The binder covers a patch formed by two helices and an adjoining strand and loops, where acidic side chains lie beside exposed hydrophobic ones. This surface belongs to a response regulator from Pedobacter, possibly a single domain of it, and the binder is an antibody Fv. Structures and changes in binding all come from computational prediction, and none is measured experimentally.

Target: MRKVLIIEDDIDILNVMTTILKDSYHVLPISSPRQWKNDVEEFQPDIAIIDVHLGDEDGINICRELKSNSKTSHIKLVVTSALVIQPERLKEYCDAYLEKPFEIDNFTEIIEDVQLK

Starting design: VH: EVQLQESGPSLVKPSQTLSLTCSVTGDSITRGSSSWIRKFPGNKLEYMGYINRRGGTSYHPSLKSRISITRDTSKNQYYLQLNSVTTEDTATYYCARILLMYWGQGTSVTVSS VL: DIVLTQSPATLSVTPGDSVSLSCRASQSVNIFLHWYQQKSHESPRLLIKYAYILDSGIPSRFSGSGSGTDFTLSINSVETEDFGMYFCQQAARKPRTFGGGTKLEIK

A model of the two together, with the target as the first chain:
Amino acid sequence: MRKVLIIEDDIDILNVMTTILKDSYHVLPISSPRQWKNDVEEFQPDIAIIDVHLGDEDGINICRELKSNSKTSHIKLVVTSALVIQPERLKEYCDAYLEKPFEIDNFTEIIEDVQLK
Amino acid sequence: EVQLQESGPSLVKPSQTLSLTCSVTGDSITRGSSSWIRKFPGNKLEYMGYINRRGGTSYHPSLKSRISITRDTSKNQYYLQLNSVTTEDTATYYCARILLMYWGQGTSVTVSS
Amino acid sequence: DIVLTQSPATLSVTPGDSVSLSCRASQSVNIFLHWYQQKSHESPRLLIKYAYILDSGIPSRFSGSGSGTDFTLSINSVETEDFGMYFCQQAARKPRTFGGGTKLEIK
Repeated sequence: MRKVLIIEDDIDILNVMTTILKDSYHVLPISSPRQWKNDVEEFQPDIAIIDVHLGDEDGINICRELKSNSKTSHIKLVVTSALVIQPERLKEYCDAYLEKPFEIDNFTEIIEDVQLK
Repeated sequence: EVQLQESGPSLVKPSQTLSLTCSVTGDSITRGSSSWIRKFPGNKLEYMGYINRRGGTSYHPSLKSRISITRDTSKNQYYLQLNSVTTEDTATYYCARILLMYWGQGTSVTVSS
Repeated sequence: DIVLTQSPATLSVTPGDSVSLSCRASQSVNIFLHWYQQKSHESPRLLIKYAYILDSGIPSRFSGSGSGTDFTLSINSVETEDFGMYFCQQAARKPRTFGGGTKLEIK
């Protein structure tokens, strides 16, 4: 099974994402980004789903660090946000974008598609 | 701001084809699924079907032989075609997107001689 | 097809009452059940997604609970603006289906 890390500080959304993916993926749900570097190192995800807004932390900065480090640049990154964001601005930081609220089929299709890149 | 607007005829004769358009502004229809729902007299809702972000369709089985949902991504529009209508297809038709959070105003369609 | 049975069909209440609306699925839909409100002459409005998550801008007097086959929409202290139709909708299985609705009306 492919490994999916989810960083989402809204516990309800985190549970929804985990529930959708857990039958097809090995999922590590994280509600706080405080230890995200350790979480990535220990879990070794193939895919990371990262909320843009993580309290005071900016999820885009996590994406930048993962892309710039040769040990983690292979991880496929899906950024999530409640705001409409221009996707062309995100191409430098992530491999796919998921708006909230999301439809189940859209969520699973985006996760499937990002693996083919 | 995302907006959806239905357009099409308000009266269709039995055995003809009902054709409706949903015009979408404020977001691309390629970002998610685009649905058609209808409300019958008596307040019953039916989820007619949808077209997903990949262009694949899913239809209610009772409509499968008569329904087609298509889209034109260059116009940011998607369409309902319902063949061989009867008076039982009289309803208010809605387009809706993204977990049915965005709904059009609805268009009333009567099927009558 | 998954049949969603909503009860009661009609609920007559006085503003200030607290109420619960039921939605029962013919087979499990996990948490993939959503609640909509439709007032007279309006389009439906999403209230609750994934059984228990309030949509943005929905008053906190609304809440949802349940998973599997039994779901409840609760309204704490009904306000005059809350009268109308309430529908549940499942997205766990194709085809997606709606319940028959509950009409919330003034007593």

Numbering is sequential along each chain. Binder residues are marked heavy or light, and all others belong to the target. At the start, the heavy chain faces E99, P101 and the helix carrying D105, E109 and D113, while the light chain lies over D12, V16, T19, I20 and I104. Each mutant is made from, and compared with, the working design, the best one so far.

## Mutant 1

Heavy R31S + S33L + I98N is predicted to bind better and becomes the working design. In CDR-H1, heavy S31 trades a salt bridge with E99 for a hydrogen bond, and heavy L33 packs against E103, which the serine only grazed. In CDR-H3, heavy N98 replaces a marginal contact with P101 by a hydrogen bond to E99. Neutral donors plausibly suit this carboxylate while leucine fills space, but their shares of the gain cannot be separated.

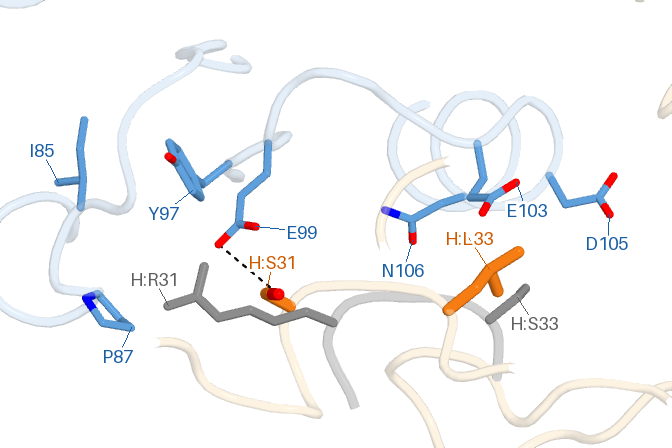
Heavy R31S and S33L near target E99, E103 and N106, with old side chains in gray, new ones in orange and target residues in blue. The close-ups each come from a single predicted structure, whose polar contacts are dashed; only those that persist from model to model count as bonds in the text.

## Mutant 2

Predicted binding is reduced by heavy L33N + light F32L + light Y52H. Heavy N33 adds hydrogen bonds to E103 and D105, but the light chain gives up contacts. In CDR-L1, light L32 keeps I104 and loses I20. In CDR-L2, light H52 retains neither the tyrosine's packing on D12 nor its hydrogen bond to N15. The new polar bonds may not repay the loss of aromatic surface, and the mutant is set aside.

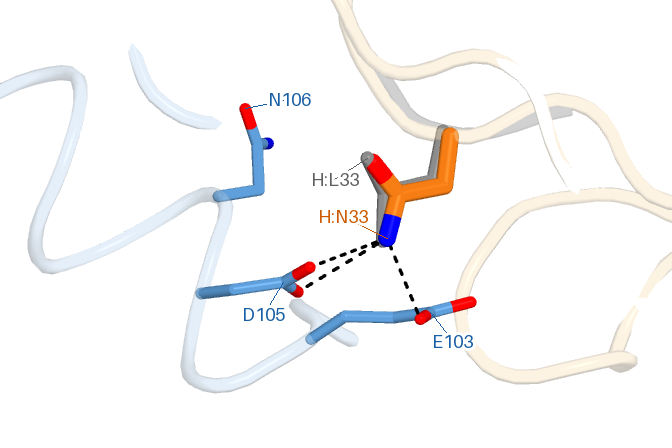
Heavy L33N with target E103, D105 and N106.

## Mutant 3

Heavy Y50S + R54N, in CDR-H2, is predicted to bind worse and is dropped. Heavy Y50 reaches D105 with a hydrogen bond, whereas the short serine makes no lasting contact. Heavy N54 hydrogen-bonds to E109 and D113 in place of the arginine's salt bridge with D113. Lost reach, lost positive charge or both could matter against this acidic helix.

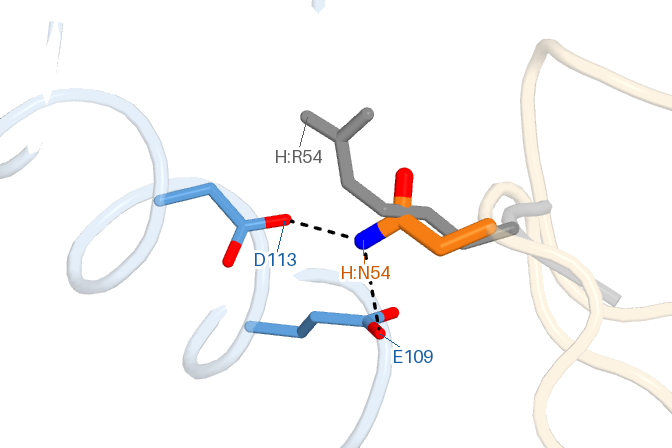
Heavy R54N with target E109 and D113.

## Mutant 4

With heavy G26L, predicted binding is essentially unchanged, and glycine is kept. Both residues only brush V84. This CDR-H1 position appears too peripheral for a larger hydrophobic side chain to add useful packing.

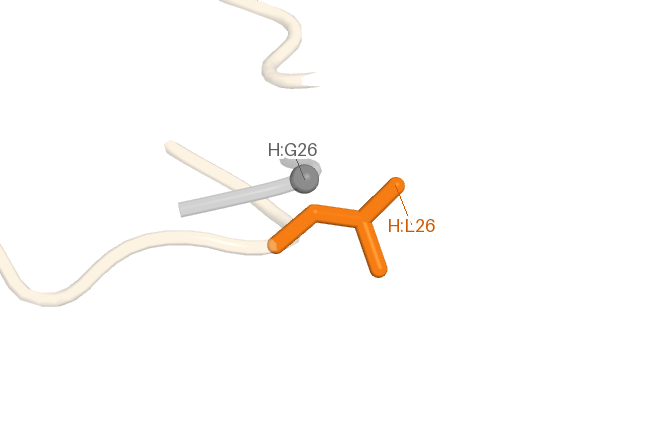
Heavy G26L, with no target residue near enough to be drawn.

## Mutant 5

Heavy N52H reduces predicted binding and is not retained. In CDR-H2, histidine preserves the asparagine's hydrogen bond to E109 and adds packing against it, so the local contacts do not explain the result. Elsewhere, light Y50 stops packing on F102, which may mean that the bulkier ring shifts the fit of the Fv.

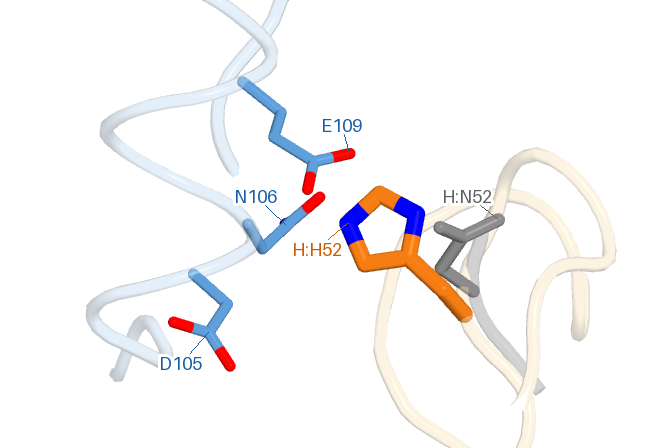
Heavy N52H with target D105, N106 and E109.

## Mutant 6

Heavy R53S + L99Y is predicted to bind far worse and is discarded. In the working design, heavy R53 forms salt bridges with E109 and D113 and lies against I110. Heavy L99, in CDR-H3, packs on P101 and E103 and bonds to E103 through its backbone. The mutant cannot be placed reliably on the target, so its contacts are unknown. Serine removes a complementary charge and tyrosine may crowd the target loop; either could be responsible.

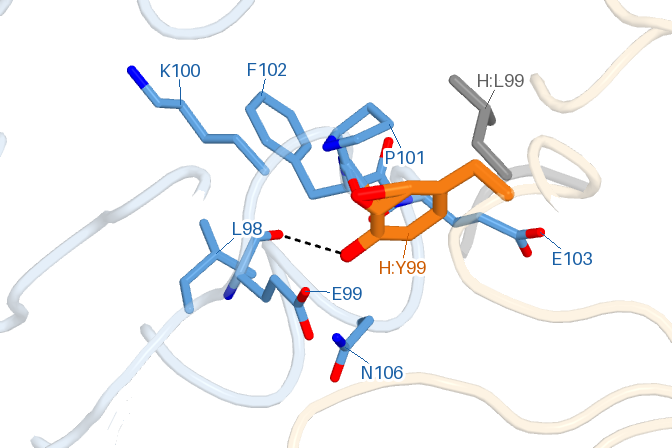
Heavy L99Y beside the target segment from L98 to E103, and N106.

## Mutant 7

Light R96K improves predicted binding and enters the working design. At this CDR-L3 position, arginine forms salt bridges with both E103 and D105, while lysine pairs only with D105. Heavy S31 also loses its bond to E99, but new packing appears between heavy L33 and N106, heavy Y50 and D105, and heavy R54 and D113. The slimmer cation may let the heavy chain settle closer to the helix, outweighing the lost polar contacts.

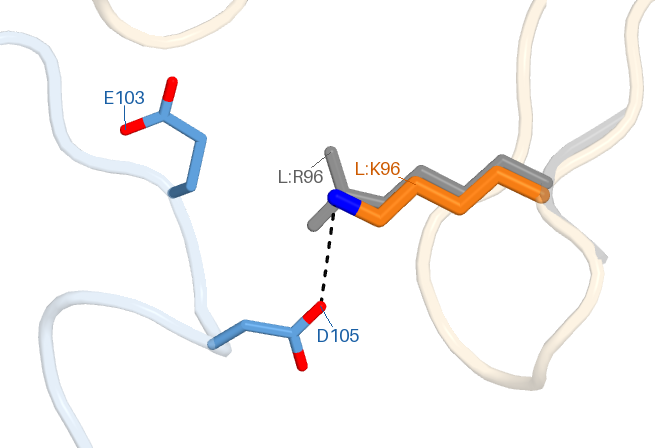
Light R96K with target E103 and D105.

## Mutant 8

Predicted binding is greatly reduced by heavy L33R + R54F, which is not carried forward. The substitutions replace a leucine packed on E103 and N106 and an arginine paired with D113, and the resulting complex is too uncertain to interpret. Arginine may be too large at heavy 33 despite the nearby acids, and phenylalanine cannot offset the charge of D113.

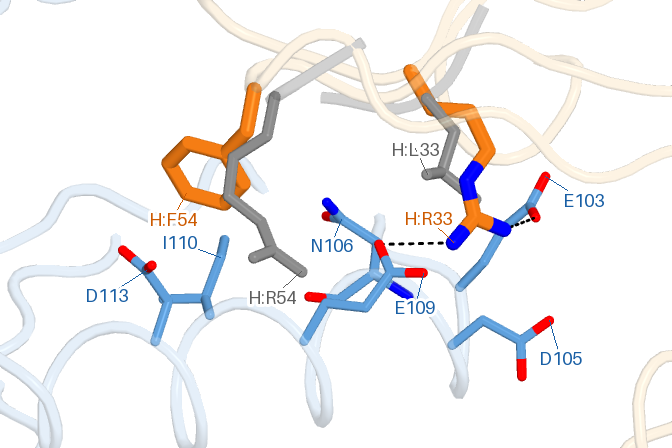
Heavy L33R and R54F with target E103, D105, N106, E109, I110 and D113.

## Mutant 9

Heavy M101R + light Y50F is predicted to bind better, and both substitutions join the working design. In CDR-H3, heavy R101 packs on P101 as methionine did. In CDR-L2, light F50 keeps V16 and F102 but loses the tyrosine's contact with I104 and its hydrogen bond to the F102 backbone. Heavy S31 regains its bond to E99, and heavy N98 now packs on P101. The gain may reflect better seating of these heavy residues or added positive charge near an acidic surface, although neither substitution is tested alone.

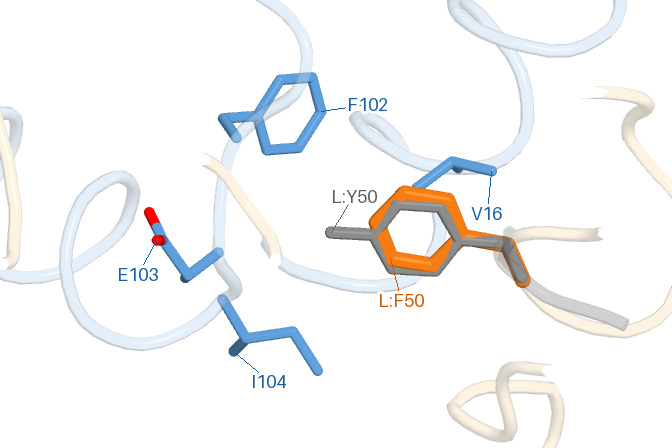
Light Y50F with target V16, F102, E103 and I104.

## Mutant 10

Light F32L + F50Y lowers predicted binding, so both phenylalanines stay. Light Y50 recovers the hydrogen bond to the F102 backbone, while light L32 touches I104 but no longer I20. The same contact is lost in mutant 2, suggesting that leucine covers this hydrophobic pair less well than an aromatic ring.

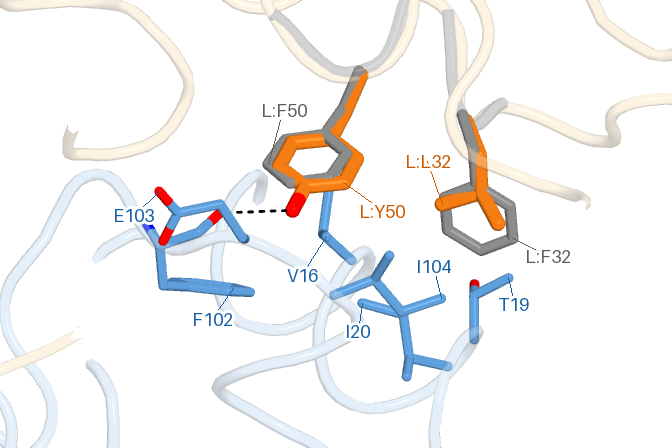
Light F50Y and F32L with target V16, T19, I20, F102 and I104.

## Mutant 11

Heavy G56S + R101M is predicted to bind worse and is left behind. Heavy 56, in CDR-H2, has no persistent target contact as either residue, and methionine still packs on P101. Light F50 gains I104, but the heavy S31 bond to E99 and the heavy N98 packing on P101, both acquired in mutant 9, disappear. This fits an indirect benefit from heavy R101, though a cost of replacing the flexible glycine is not excluded.

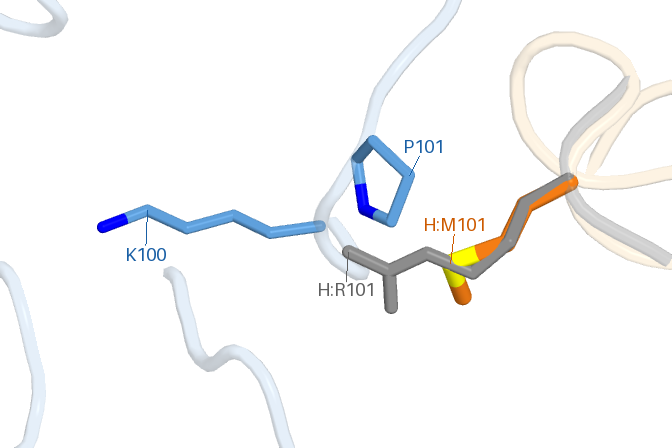
Heavy R101M with target K100 and P101.

## Mutant 12

Light F50Y + Y52S leaves predicted binding about the same, and the working design stands. Light Y50 again bonds to the F102 backbone, while light S52 gives up the packing on D12. Unless these effects cancel, neither contact counts for much. The comparison points to light F32L as the likelier cost in mutant 10.

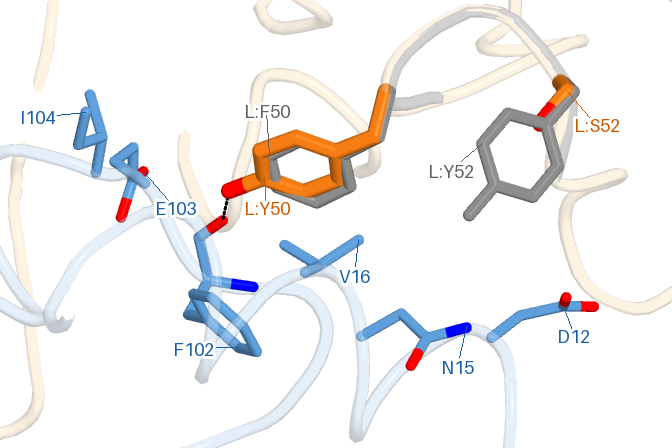
Light F50Y and Y52S with target D12, N15, V16, F102 and I104.

## Mutant 13

For heavy N98I + light F32L, predicted binding is much reduced, and neither substitution is kept. Heavy I98 retains the packing on P101 and the backbone bond to E103, but its side chain cannot hydrogen-bond to E99. Heavy S31 loses E99 too, heavy D27 leaves V84, and heavy L99 leaves P101. Light L32 here contacts both I20 and I104. Despite some new packing elsewhere, the loosened hold around E99 is a plausible cause, perhaps compounded by the leucine.

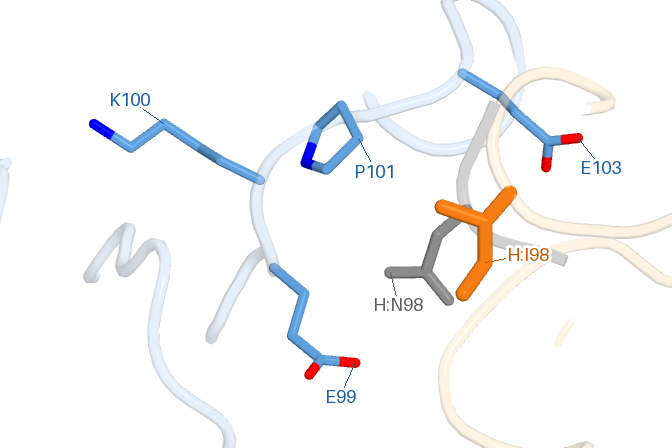
Heavy N98I with target E99, K100, P101 and E103.

## Mutant 14

Heavy R54H + light F32Q is predicted to bind far worse and is not adopted. The Fv takes up a different position on the target. Heavy H54 has no stable contact in place of the D113 salt bridge, and light Q32 leaves I20 and I104 to bond with E99. Removing a charged anchor and a hydrophobic one together probably undermines the original arrangement.

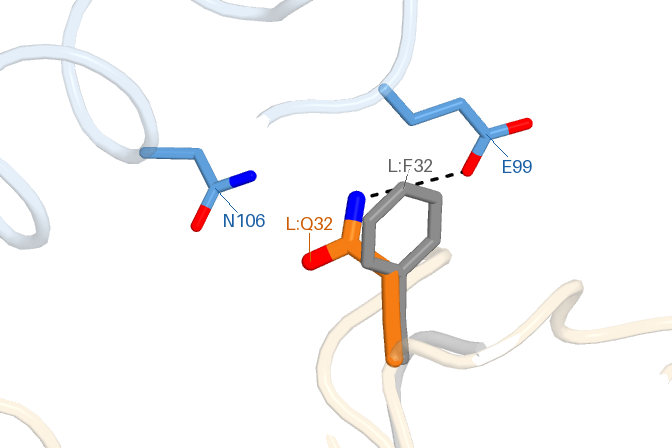
Light F32Q with target E99 and N106, the old binder superimposed on the new pose.

## Mutant 15

Heavy S31F + heavy R101I + light F32Y gives reduced predicted binding and is set aside. Heavy F31 packs on P87, Y97 and E99 instead of donating a hydrogen bond to E99. Heavy I101 and light Y32 keep their predecessors' contacts. However, heavy N98 loses its P101 packing and its backbone bond to E103, and light I31 leaves T19. The added bulk at heavy 31 may displace neighbouring loops, but the lost charge at heavy 101 or the new hydroxyl at light 32 could also contribute.

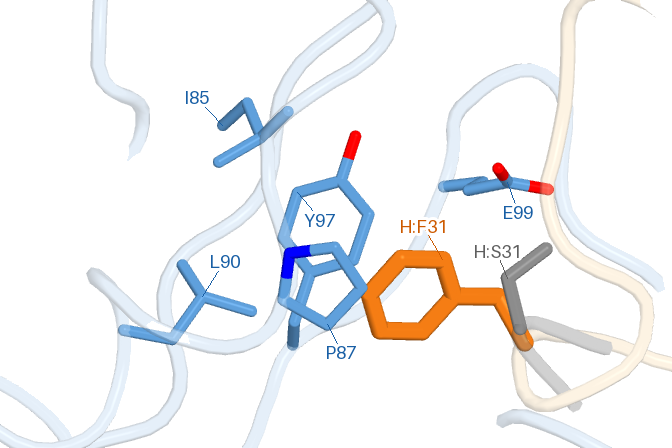
Heavy S31F with target I85, P87, L90, Y97 and E99.

## Mutant 16

Heavy D27H makes no appreciable difference to predicted binding, and aspartate remains. In CDR-H1, heavy D27 packs on V84 but places a negative charge near E99. Histidine removes that repulsion, and both bonds to and packs on E99. The V84 contact and the heavy N98 bond to E99 are lost, however, so the substitution seems to exchange one set of contacts for another of similar worth.

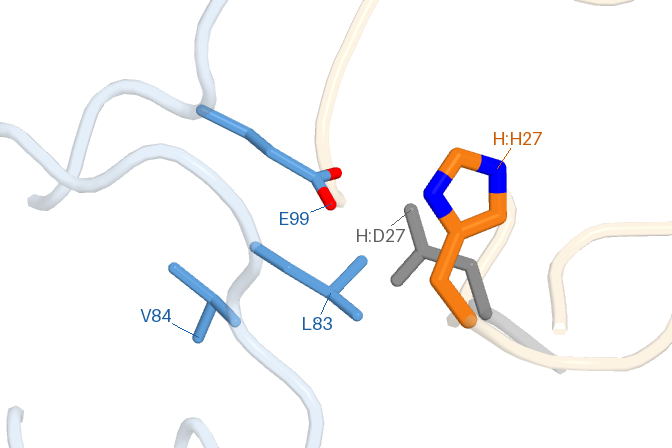
Heavy D27H with target L83, V84 and E99.

## Final design and preferences of the target

The best design overall is mutant 9, carrying heavy R31S + S33L + I98N + M101R and light Y50F + R96K. It is predicted to bind far better than the starting design, and its interface is modelled with confidence.

Final design: VH: EVQLQESGPSLVKPSQTLSLTCSVTGDSITSGLSSWIRKFPGNKLEYMGYINRRGGTSYHPSLKSRISITRDTSKNQYYLQLNSVTTEDTATYYCARNLLRYWGQGTSVTVSS VL: DIVLTQSPATLSVTPGDSVSLSCRASQSVNIFLHWYQQKSHESPRLLIKFAYILDSGIPSRFSGSGSGTDFTLSINSVETEDFGMYFCQQAARKPKTFGGGTKLEIK

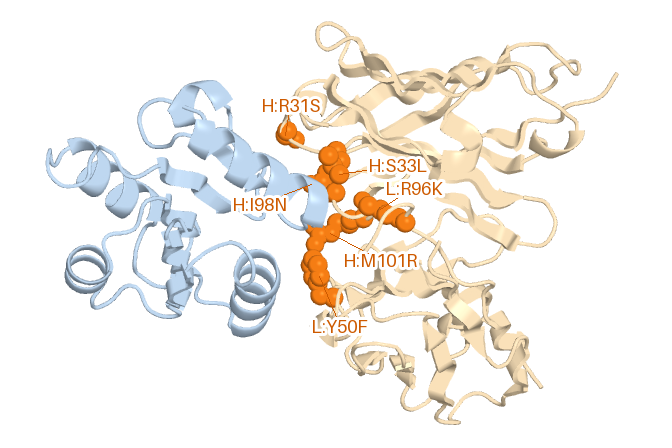
The whole final complex, with the target in pale blue, the binder in pale orange and side chains that differ from the start as orange spheres.

Along the acidic helix, the predictions favor arginines at heavy 53 and 54 facing D113, asparagine at heavy 52 bonding to E109, and tyrosine at heavy 50 reaching D105 and E109. Opposite D105, lysine is preferred to arginine at light 96. Around the strand and loop, they favor small neutral donors for E99 at heavy 31 and 98, leucines against E103 at heavy 33 and 99, and arginine over P101 at heavy 101. The hydrophobic patch is best served by aromatic rings, with phenylalanine at light 32 over I20 and I104 and phenylalanine, or possibly tyrosine, at light 50 over V16 and F102. Most of these preferences are inferred from combined substitutions.

The predictions argue against removing the CDR-H2 arginines, placing a smaller or polar residue at light 32, and adding bulk at heavy 33, 52 or 99 or a large hydrophobic group at heavy 31. The changes tried at heavy 26 and 27 offer little. Extra hydrogen bonds or salt bridges do not by themselves improve predicted binding, which appears to depend on both chains staying well seated together.